# Mutating a minibinder against an HTH cro/C1-type domain-containing protein

The binder covers a largely charged surface of its target, an HTH cro/C1-type domain-containing protein. Helices there present glutamates and arginines beside a leucine and a threonine, and neighbouring loops add more arginines.

Target sequence: MGRMVRTPLTPEERERGERLGLLLREARGGRSMAEVAAAAGVSAETLRKIETGRAPTPAFFTVAALAGALGLSMDDLVARCALVPV

Starting binder, 93 residues: SEAMIAQRAISIAYHVVDVLEEEGRKDEAKELEDLLDGGEFYPDKDGRLKVRVERGGETVTLDLNLTVEDLKTKTFDEQVDAAYEVLERFLQQ

Structure prediction before any mutation:
């Protein structure tokens, strides 16, 4: 056991979560985190952690609720977060 | 992109908050979290990762002890440790 505990993520998983957070922050725009979180049925702290990359692997239904509150399609979010090279 | 570089710097800095919480330093973790919430993150001209924060009515620019190159060459844990060194010291001031 080390002195510090960190979530074991691959670089790809971390980058994907960071990209998701950025996309949600951009979509939220000028709306407050409290407003969007309430519309999605999640806490403002949960939204903050997702937007800042602190929680890079949020639950599927949490993302779906946030997407619904922000007017985003889940398919578009998945495509933009993955940015998979072809 | 500069936006994704800033986003990585944000992620790293907020993980320092997690580390402080894990160490039982909850007041310091909260203080850092509040500072970062108002902060502006960016890479400077030399590729050094910076955050501009407000503390005590003053604007302070902190060097996160990381470069854009470090984002490519260091593990995430190493990146967080580098930022921890300077952010923890700043909180002690």
């Amino acid at each position: 056991m080390g002195r510090m505990v960190r979530t074991p993520l691959t670089p790809e998983e971390r980058e994907r979560g960071e990209r998701l957070g950025l996309l949600l922050r951009e979509a939220r725009g000028g709306r407050s985190m409290a407003e969007v979180a309430a519309a999605a049925g999640v806490s403002a702290e949960t939204l903050r952690k997702i937007e800042t990359g602190r929680a890079p692997t949020p639950a599927f239904f949490t993302v779906a609720a946030l997407a619904g509150a922000l007017g985003l399609s889940m398919d578009d979010l998945v495509a933009r977060c993955a940015l998979v090279p072809v | 992109s500069e936006a994704m570089i800033a986003q990585r710097a944000i992620s790293i800095a907020y993980h320092v908050v997690d580390v402080l919480e894990e160490e039982g330093r909850k007041d310091e973790a909260k203080e850092l979290e509040d500072l970062l919430d108002g902060g502006e993150f960016y890479p400077d001209k030399d590729g050094r990762l910076k955050v501009r924060v407000e503390r005590g009515g003053e604007t302070v620019t902190l060097d996160l002890n990381l470069t854009v190159e470090d984002l490519k060459t260091k593990t995430f844990d190493e990146q967080v440790d580098a930022a921890y060194e300077v952010l923890e010291r700043f909180l002690q001031q």

The binder's first helix makes most of the contacts, running from target Glu18 and Leu22 to target Thr52 and Arg54. Its second helix meets target Arg48, and its fourth meets target Arg14. All structures and binding outcomes here come from computational prediction, not measurement. Each variant is built on the running best and compared with it.

## Glu2Arg/Asp18Glu

What happens when the first helix has one charge reversed and one acid lengthened?

Result: Glu2Arg/Asp18Glu is predicted to stabilize the complex and becomes the running best. Binder position 2 has no steady target contact either way. Binder Asp18 forms a salt bridge with target Arg54, which the new glutamate only grazes, so the contacts do not explain the gain.

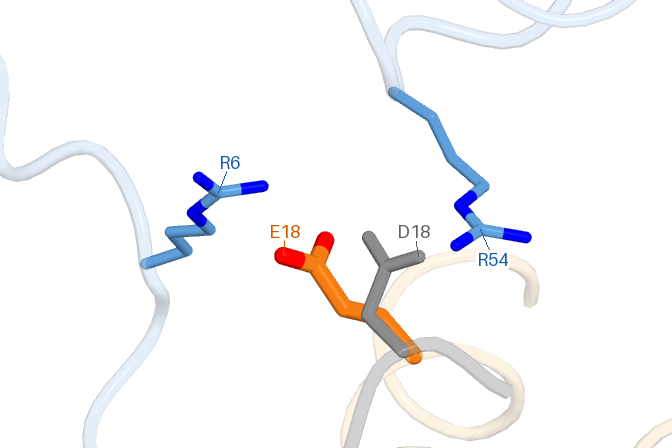
Asp18Glu beside target Arg6 and Arg54, with the old side chain gray, the new one orange and target residues blue. Only one of the repeated predictions is pictured each time, with dashes for its possible hydrogen bonds; the text counts only contacts that most of the models share.

## Glu18Asp/Gln92Asn

What if two side chains each shorten by a carbon?

Result: Glu18Asp/Gln92Asn is predicted to destabilize the complex and is dropped. Binder Asp18 regains its salt bridge to target Arg54, while position 92 stays off the interface. An added salt bridge evidently does not guarantee improvement.

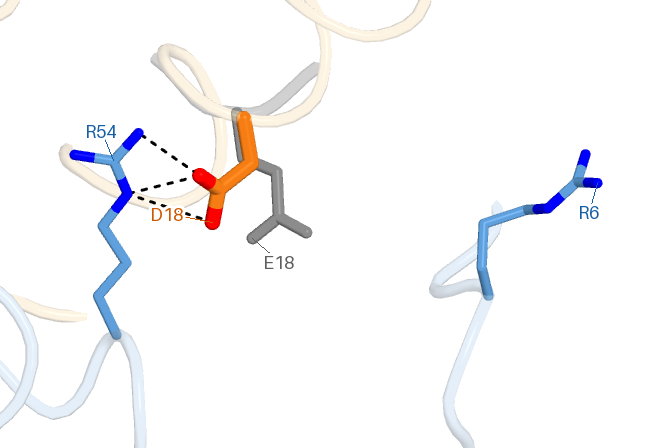
Glu18Asp with target Arg6 and Arg54.

## Gly38Lys

How does lysine fare in place of a loop glycine?

Result: Gly38Lys is predicted to destabilize the complex greatly and is discarded. Neither residue holds a contact with the target, so the cause may lie in the binder's own loop.

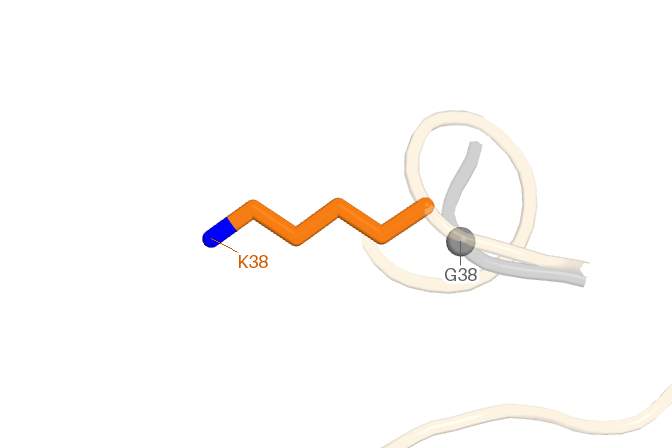
Gly38Lys, with no target residue close enough to draw.

## Val17Tyr/Glu22Gln

What follows when the first helix gains a ring and loses a charge?

Result: A large destabilization is predicted for Val17Tyr/Glu22Gln, which is not kept. Binder Tyr17 rests against target Arg54, which valine only brushes, and binder Gln22 skims target Met4 and Arg6. Target Arg54 trades its salt bridge with binder Glu21 for one with binder Glu18, perhaps displaced by the ring.

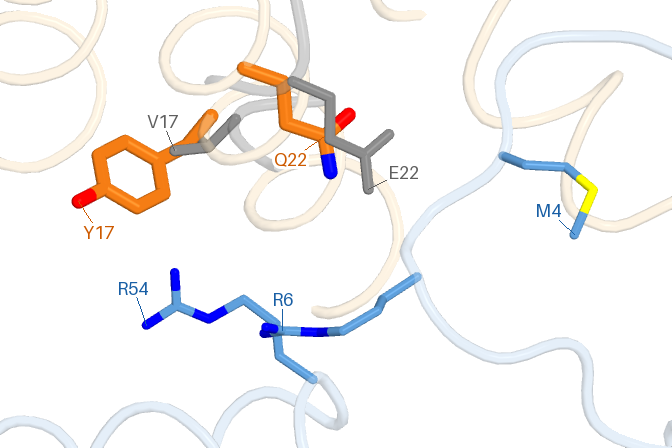
Val17Tyr/Glu22Gln with target Met4, Arg6 and Arg54.

## Asp77Glu/Tyr84Glu

What do two new glutamates in the fourth helix do?

Result: Asp77Glu/Tyr84Glu is predicted to leave stability about unchanged, and the running best stands. Binder position 77 loses its faint touch on target Met4 and Val5, and position 84 leaves target Arg3. These contacts may be dispensable, or offset by a new salt bridge from binder Glu18 to target Arg54.

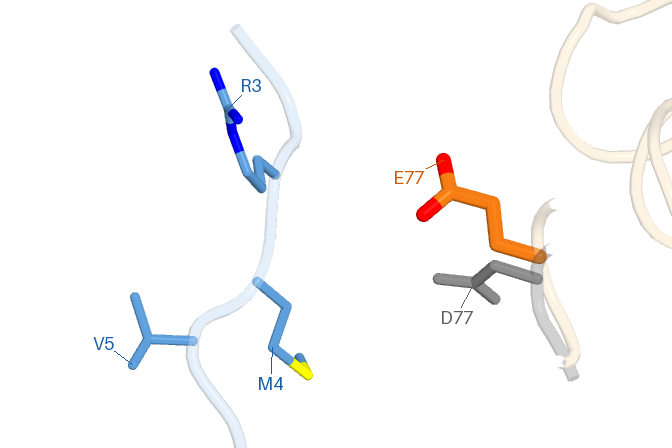
Asp77Glu with target Arg3, Met4 and Val5.

## Tyr14Phe/Val19Gln

What if the first helix loses a hydroxyl and gains an amide?

Result: Tyr14Phe/Val19Gln is predicted to destabilize the complex and is set aside. Binder Phe14 still lies against target Thr52 and Arg54. However, binder position 19 loses its packing against target Arg3, and binder Glu21 its salt bridge to target Arg54. Either mutation could be responsible.

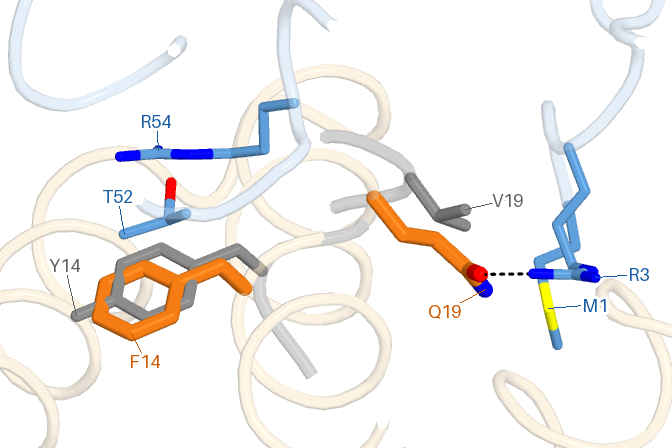
Tyr14Phe/Val19Gln with target Met1, Arg3, Thr52 and Arg54.

## Glu22Phe

How does an aromatic ring fare late in the first helix?

Result: Destabilization is predicted for Glu22Phe, so glutamate stays. The acid lightly touches target Arg6, whereas the ring finds no steady partner, possibly leaving a hydrophobic group exposed.

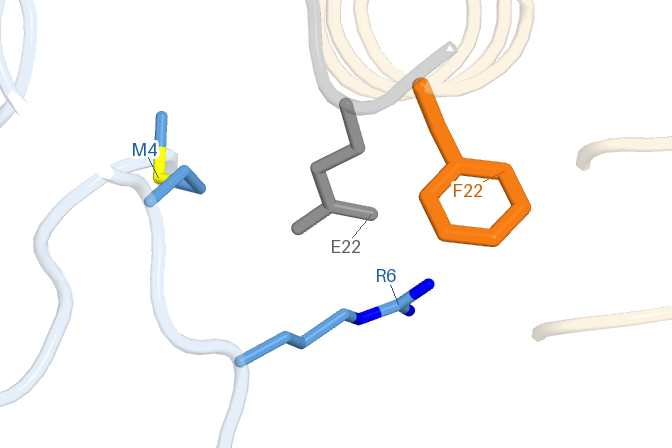
Glu22Phe with target Met4 and Arg6.

## Glu22Arg/Glu33Gln

What comes of replacing an acid in each of the first two helices?

Result: Glu22Arg/Glu33Gln is predicted to stabilize the complex, and both mutations join the running best. Binder Gln33 gives up salt bridges to target Arg48 and Arg54, but still leans on Arg48 and no longer puts a negative charge near target Glu45. Binder Glu18 now pairs with target Arg54. Relieved repulsion may help, although binder Arg22 sits near the like-charged target Arg6 and neither mutation is tested alone.

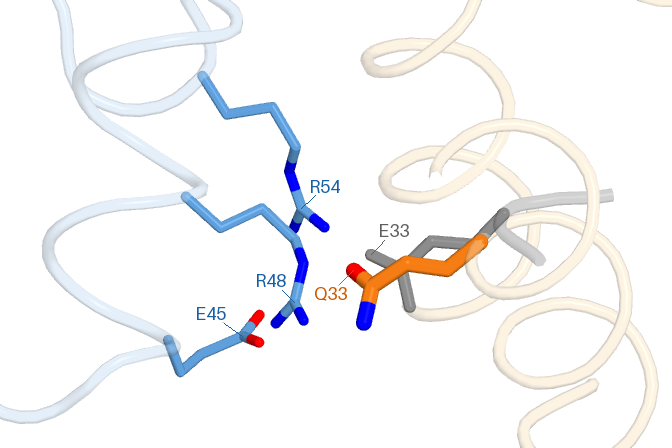
Glu33Gln with target Glu45, Arg48 and Arg54.

## His15Asp/Tyr84Ile

What if two rings give way to an acid and a branched side chain?

Result: His15Asp/Tyr84Ile is predicted to destabilize the complex severely and is rejected. Binder position 15 exchanges packing against target Arg54 for a salt bridge to target Arg6, and binder Ile84 meets target Arg3. Meanwhile, binder Gln7 and Ser11 each lose a contact with target Glu18, which may outweigh the gains.

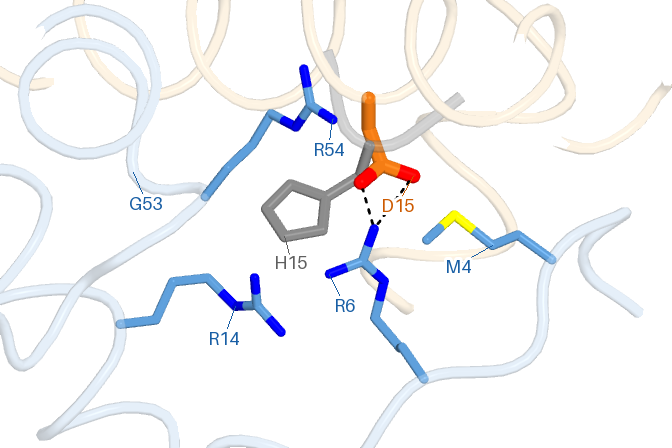
His15Asp with target Met4, Arg6, Arg14, Gly53 and Arg54.

## Gln7Ala/Arg8Leu

What happens when two polar residues early in the first helix turn nonpolar?

Result: Gln7Ala/Arg8Leu is predicted to destabilize the complex greatly and is dropped. In the running best, binder Gln7 hydrogen-bonds to target Arg25 and the backbone of target Glu18 and Glu51, while binder Arg8 forms a salt bridge with target Glu18. The variant cannot be placed reliably on the target, suggesting that these bonds help anchor the helix.

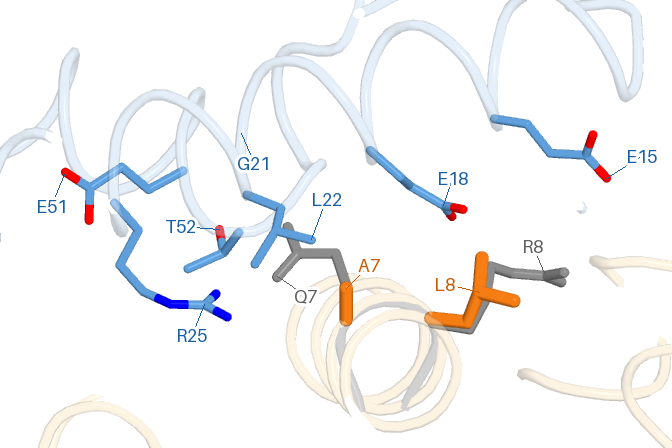
Gln7Ala/Arg8Leu laid onto the earlier design's pose, with target residues including Glu18, Leu22, Arg25 and Glu51.

## Glu18Asp

What does shortening binder Glu18 do on its own?

Result: Glu18Asp is predicted to destabilize the complex, so glutamate remains. Aspartate keeps the salt bridge to target Arg54 but loses the packing against it. With charge unchanged, glutamate's longer reach or greater helix propensity may make the difference.

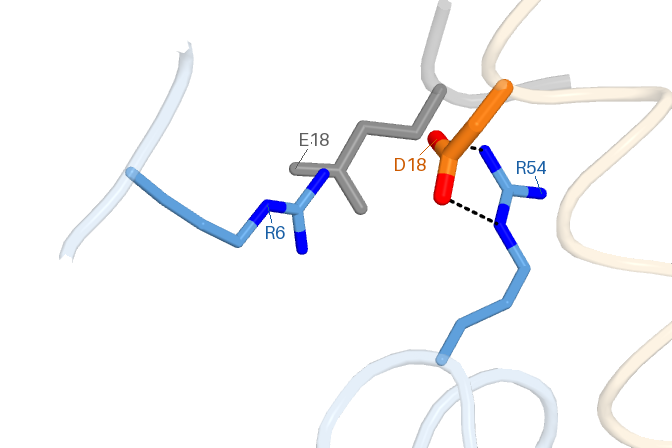
Glu18Asp beside target Arg6 and Arg54.

## Glu18Asn/Arg22Thr

How do neutral polar residues fare at two charged first-helix positions?

Result: Strong destabilization is predicted for Glu18Asn/Arg22Thr, and neither mutation is kept. Binder Asn18 offers target Arg54 a hydrogen bond in place of a salt bridge and packing, and binder His15 also loses that arginine. Binder Thr22 has no steady contact. A looser hold on target Arg54 is a plausible cause.

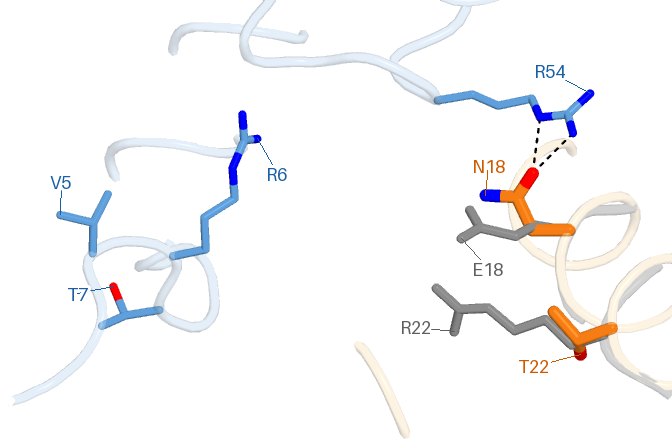
Glu18Asn/Arg22Thr with target Val5, Arg6, Thr7 and Arg54.

## Arg8Tyr

What if a first-helix arginine becomes aromatic?

Result: Arg8Tyr is predicted to destabilize the complex and is discarded. Tyrosine lies against target Glu18 but cannot form arginine's salt bridge, and binder Gln7 and Ser11 each lose a contact with that glutamate. Positive charge appears useful here.

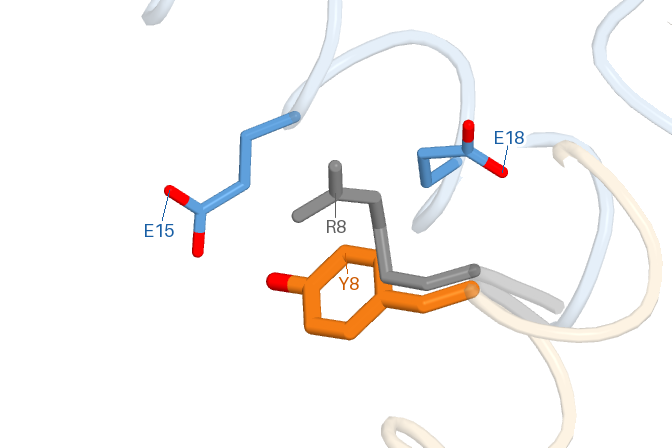
Arg8Tyr with target Glu15 and Glu18.

## Leu36Val

What does a smaller hydrophobic residue do in the second helix?

Result: The prediction for Leu36Val is a much less stable complex, so leucine stays. Neither residue steadily touches the target, yet target Arg54 loses its packing with binder His15 and its salt bridge with binder Glu18. Valine may disturb the fold that supports them.

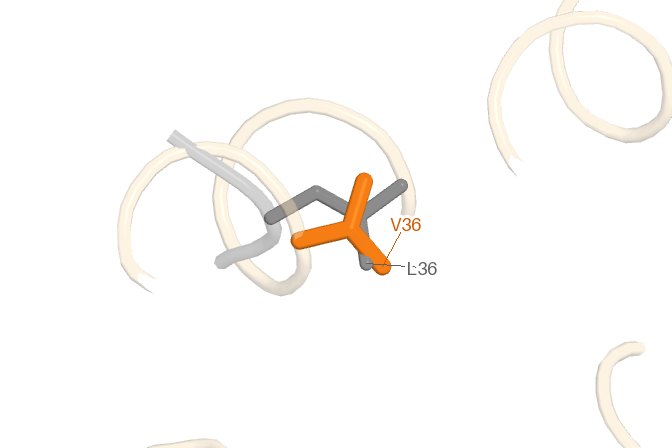
Leu36Val, with no target residue near enough to show.

## Ile10Ser/Gln33Asp

What follows from a serine in the first helix and an aspartate in the second?

Result: Ile10Ser/Gln33Asp is predicted to destabilize the complex sharply and is rejected. Binder Ser10 replaces packing against target Thr52 with a hydrogen bond to its backbone. Binder Asp33 forms salt bridges with target Arg48 and Arg54 but returns negative charge near target Glu45, and the binder shifts position. Lost packing and renewed repulsion could both contribute.

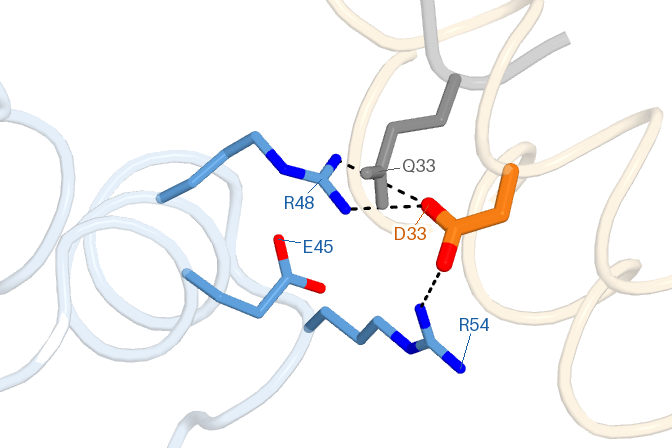
Gln33Asp with target Glu45, Arg48 and Arg54.

## Phe76Tyr/Glu78Arg

What if the fourth helix gains a hydroxyl and reverses a charge?

Result: A large predicted destabilization rules out Phe76Tyr/Glu78Arg. Binder Tyr76 still rests on target Arg14, and position 78 has no steady contact either way. Binder Glu18 loses its hold on target Arg54, for reasons the local contacts do not reveal.

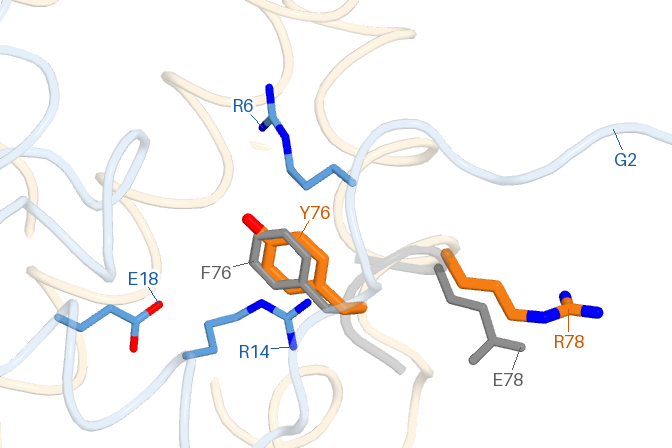
Phe76Tyr/Glu78Arg with target Gly2, Arg6, Arg14 and Glu18.

## Gly38Pro

How does proline fare in place of the loop glycine?

Result: Gly38Pro is predicted to stabilize the complex and enters the running best. Proline makes no steady target contact, though binder Arg22 now settles against target Arg6. Since lysine fares poorly here, the benefit may come from proline's particular backbone restraint, beyond simply removing glycine.

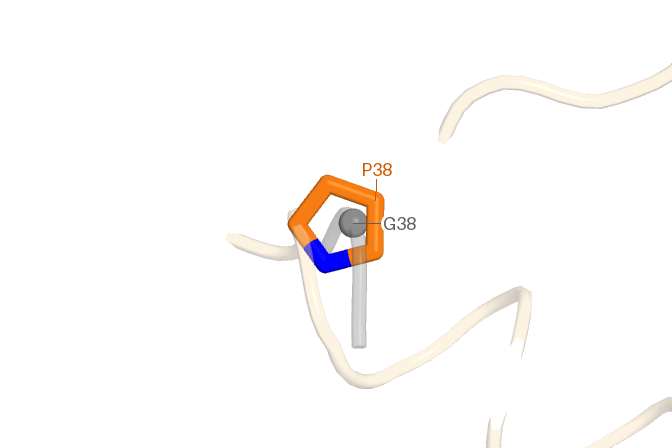
Gly38Pro, with no target residue within drawing range.

## Glu18Met/Phe76Arg

What happens with methionine in the first helix and arginine in the fourth?

Result: Glu18Met/Phe76Arg is predicted to destabilize the complex greatly and is dropped. Binder Met18 only grazes target Arg54, with no salt bridge, and binder His15 loses that arginine too. Binder Arg76 pairs with target Glu18 but brings positive charge close to target Arg14. Either change in charge could be costly.

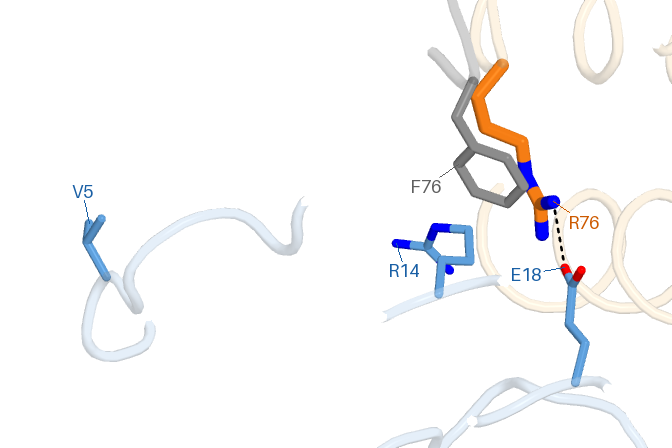
Phe76Arg with target Val5, Arg14 and Glu18.

## What does this target want from a binder?

The overall best carries Glu2Arg/Asp18Glu/Glu22Arg/Glu33Gln/Gly38Pro and is predicted to form a far more stable complex than the starting design.

Final binder: SRAMIAQRAISIAYHVVEVLEREGRKDEAKELQDLLDPGEFYPDKDGRLKVRVERGGETVTLDLNLTVEDLKTKTFDEQVDAAYEVLERFLQQ

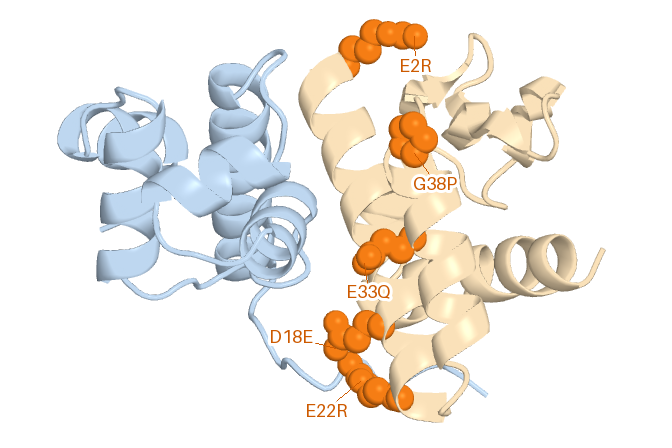
The whole final complex, with the target pale blue, the binder pale orange and side chains that differ from the start as orange spheres.

The predictions favor an interface carried by the binder's first helix. Around target Glu18, they favor hydrogen-bonding Gln7 and Ser11 and positively charged Arg8 on the binder. Hydrophobic Ile10 and aromatic Tyr14 cover target Thr52. Target Arg54 is best surrounded by the rings of binder Tyr14 and His15 and the acids Glu18 and Glu21, with glutamate preferred over aspartate at position 18.

Elsewhere in the binder, the favored design puts neutral Gln33 and acidic Asp37 against target Arg48, and Phe76 against target Val5 and Arg14. Binder Leu36 and Pro38 matter without steadily touching the target.

The predictions argue against binder Tyr8, Phe22, Val36 and Lys38. Less certainly, because the mutations come in pairs, they disfavor an acid at binder position 33, a neutral residue at 18, and nonpolar residues at both 7 and 8. New salt bridges do not rescue variants that loosen the existing contacts around target Glu18 or Arg54.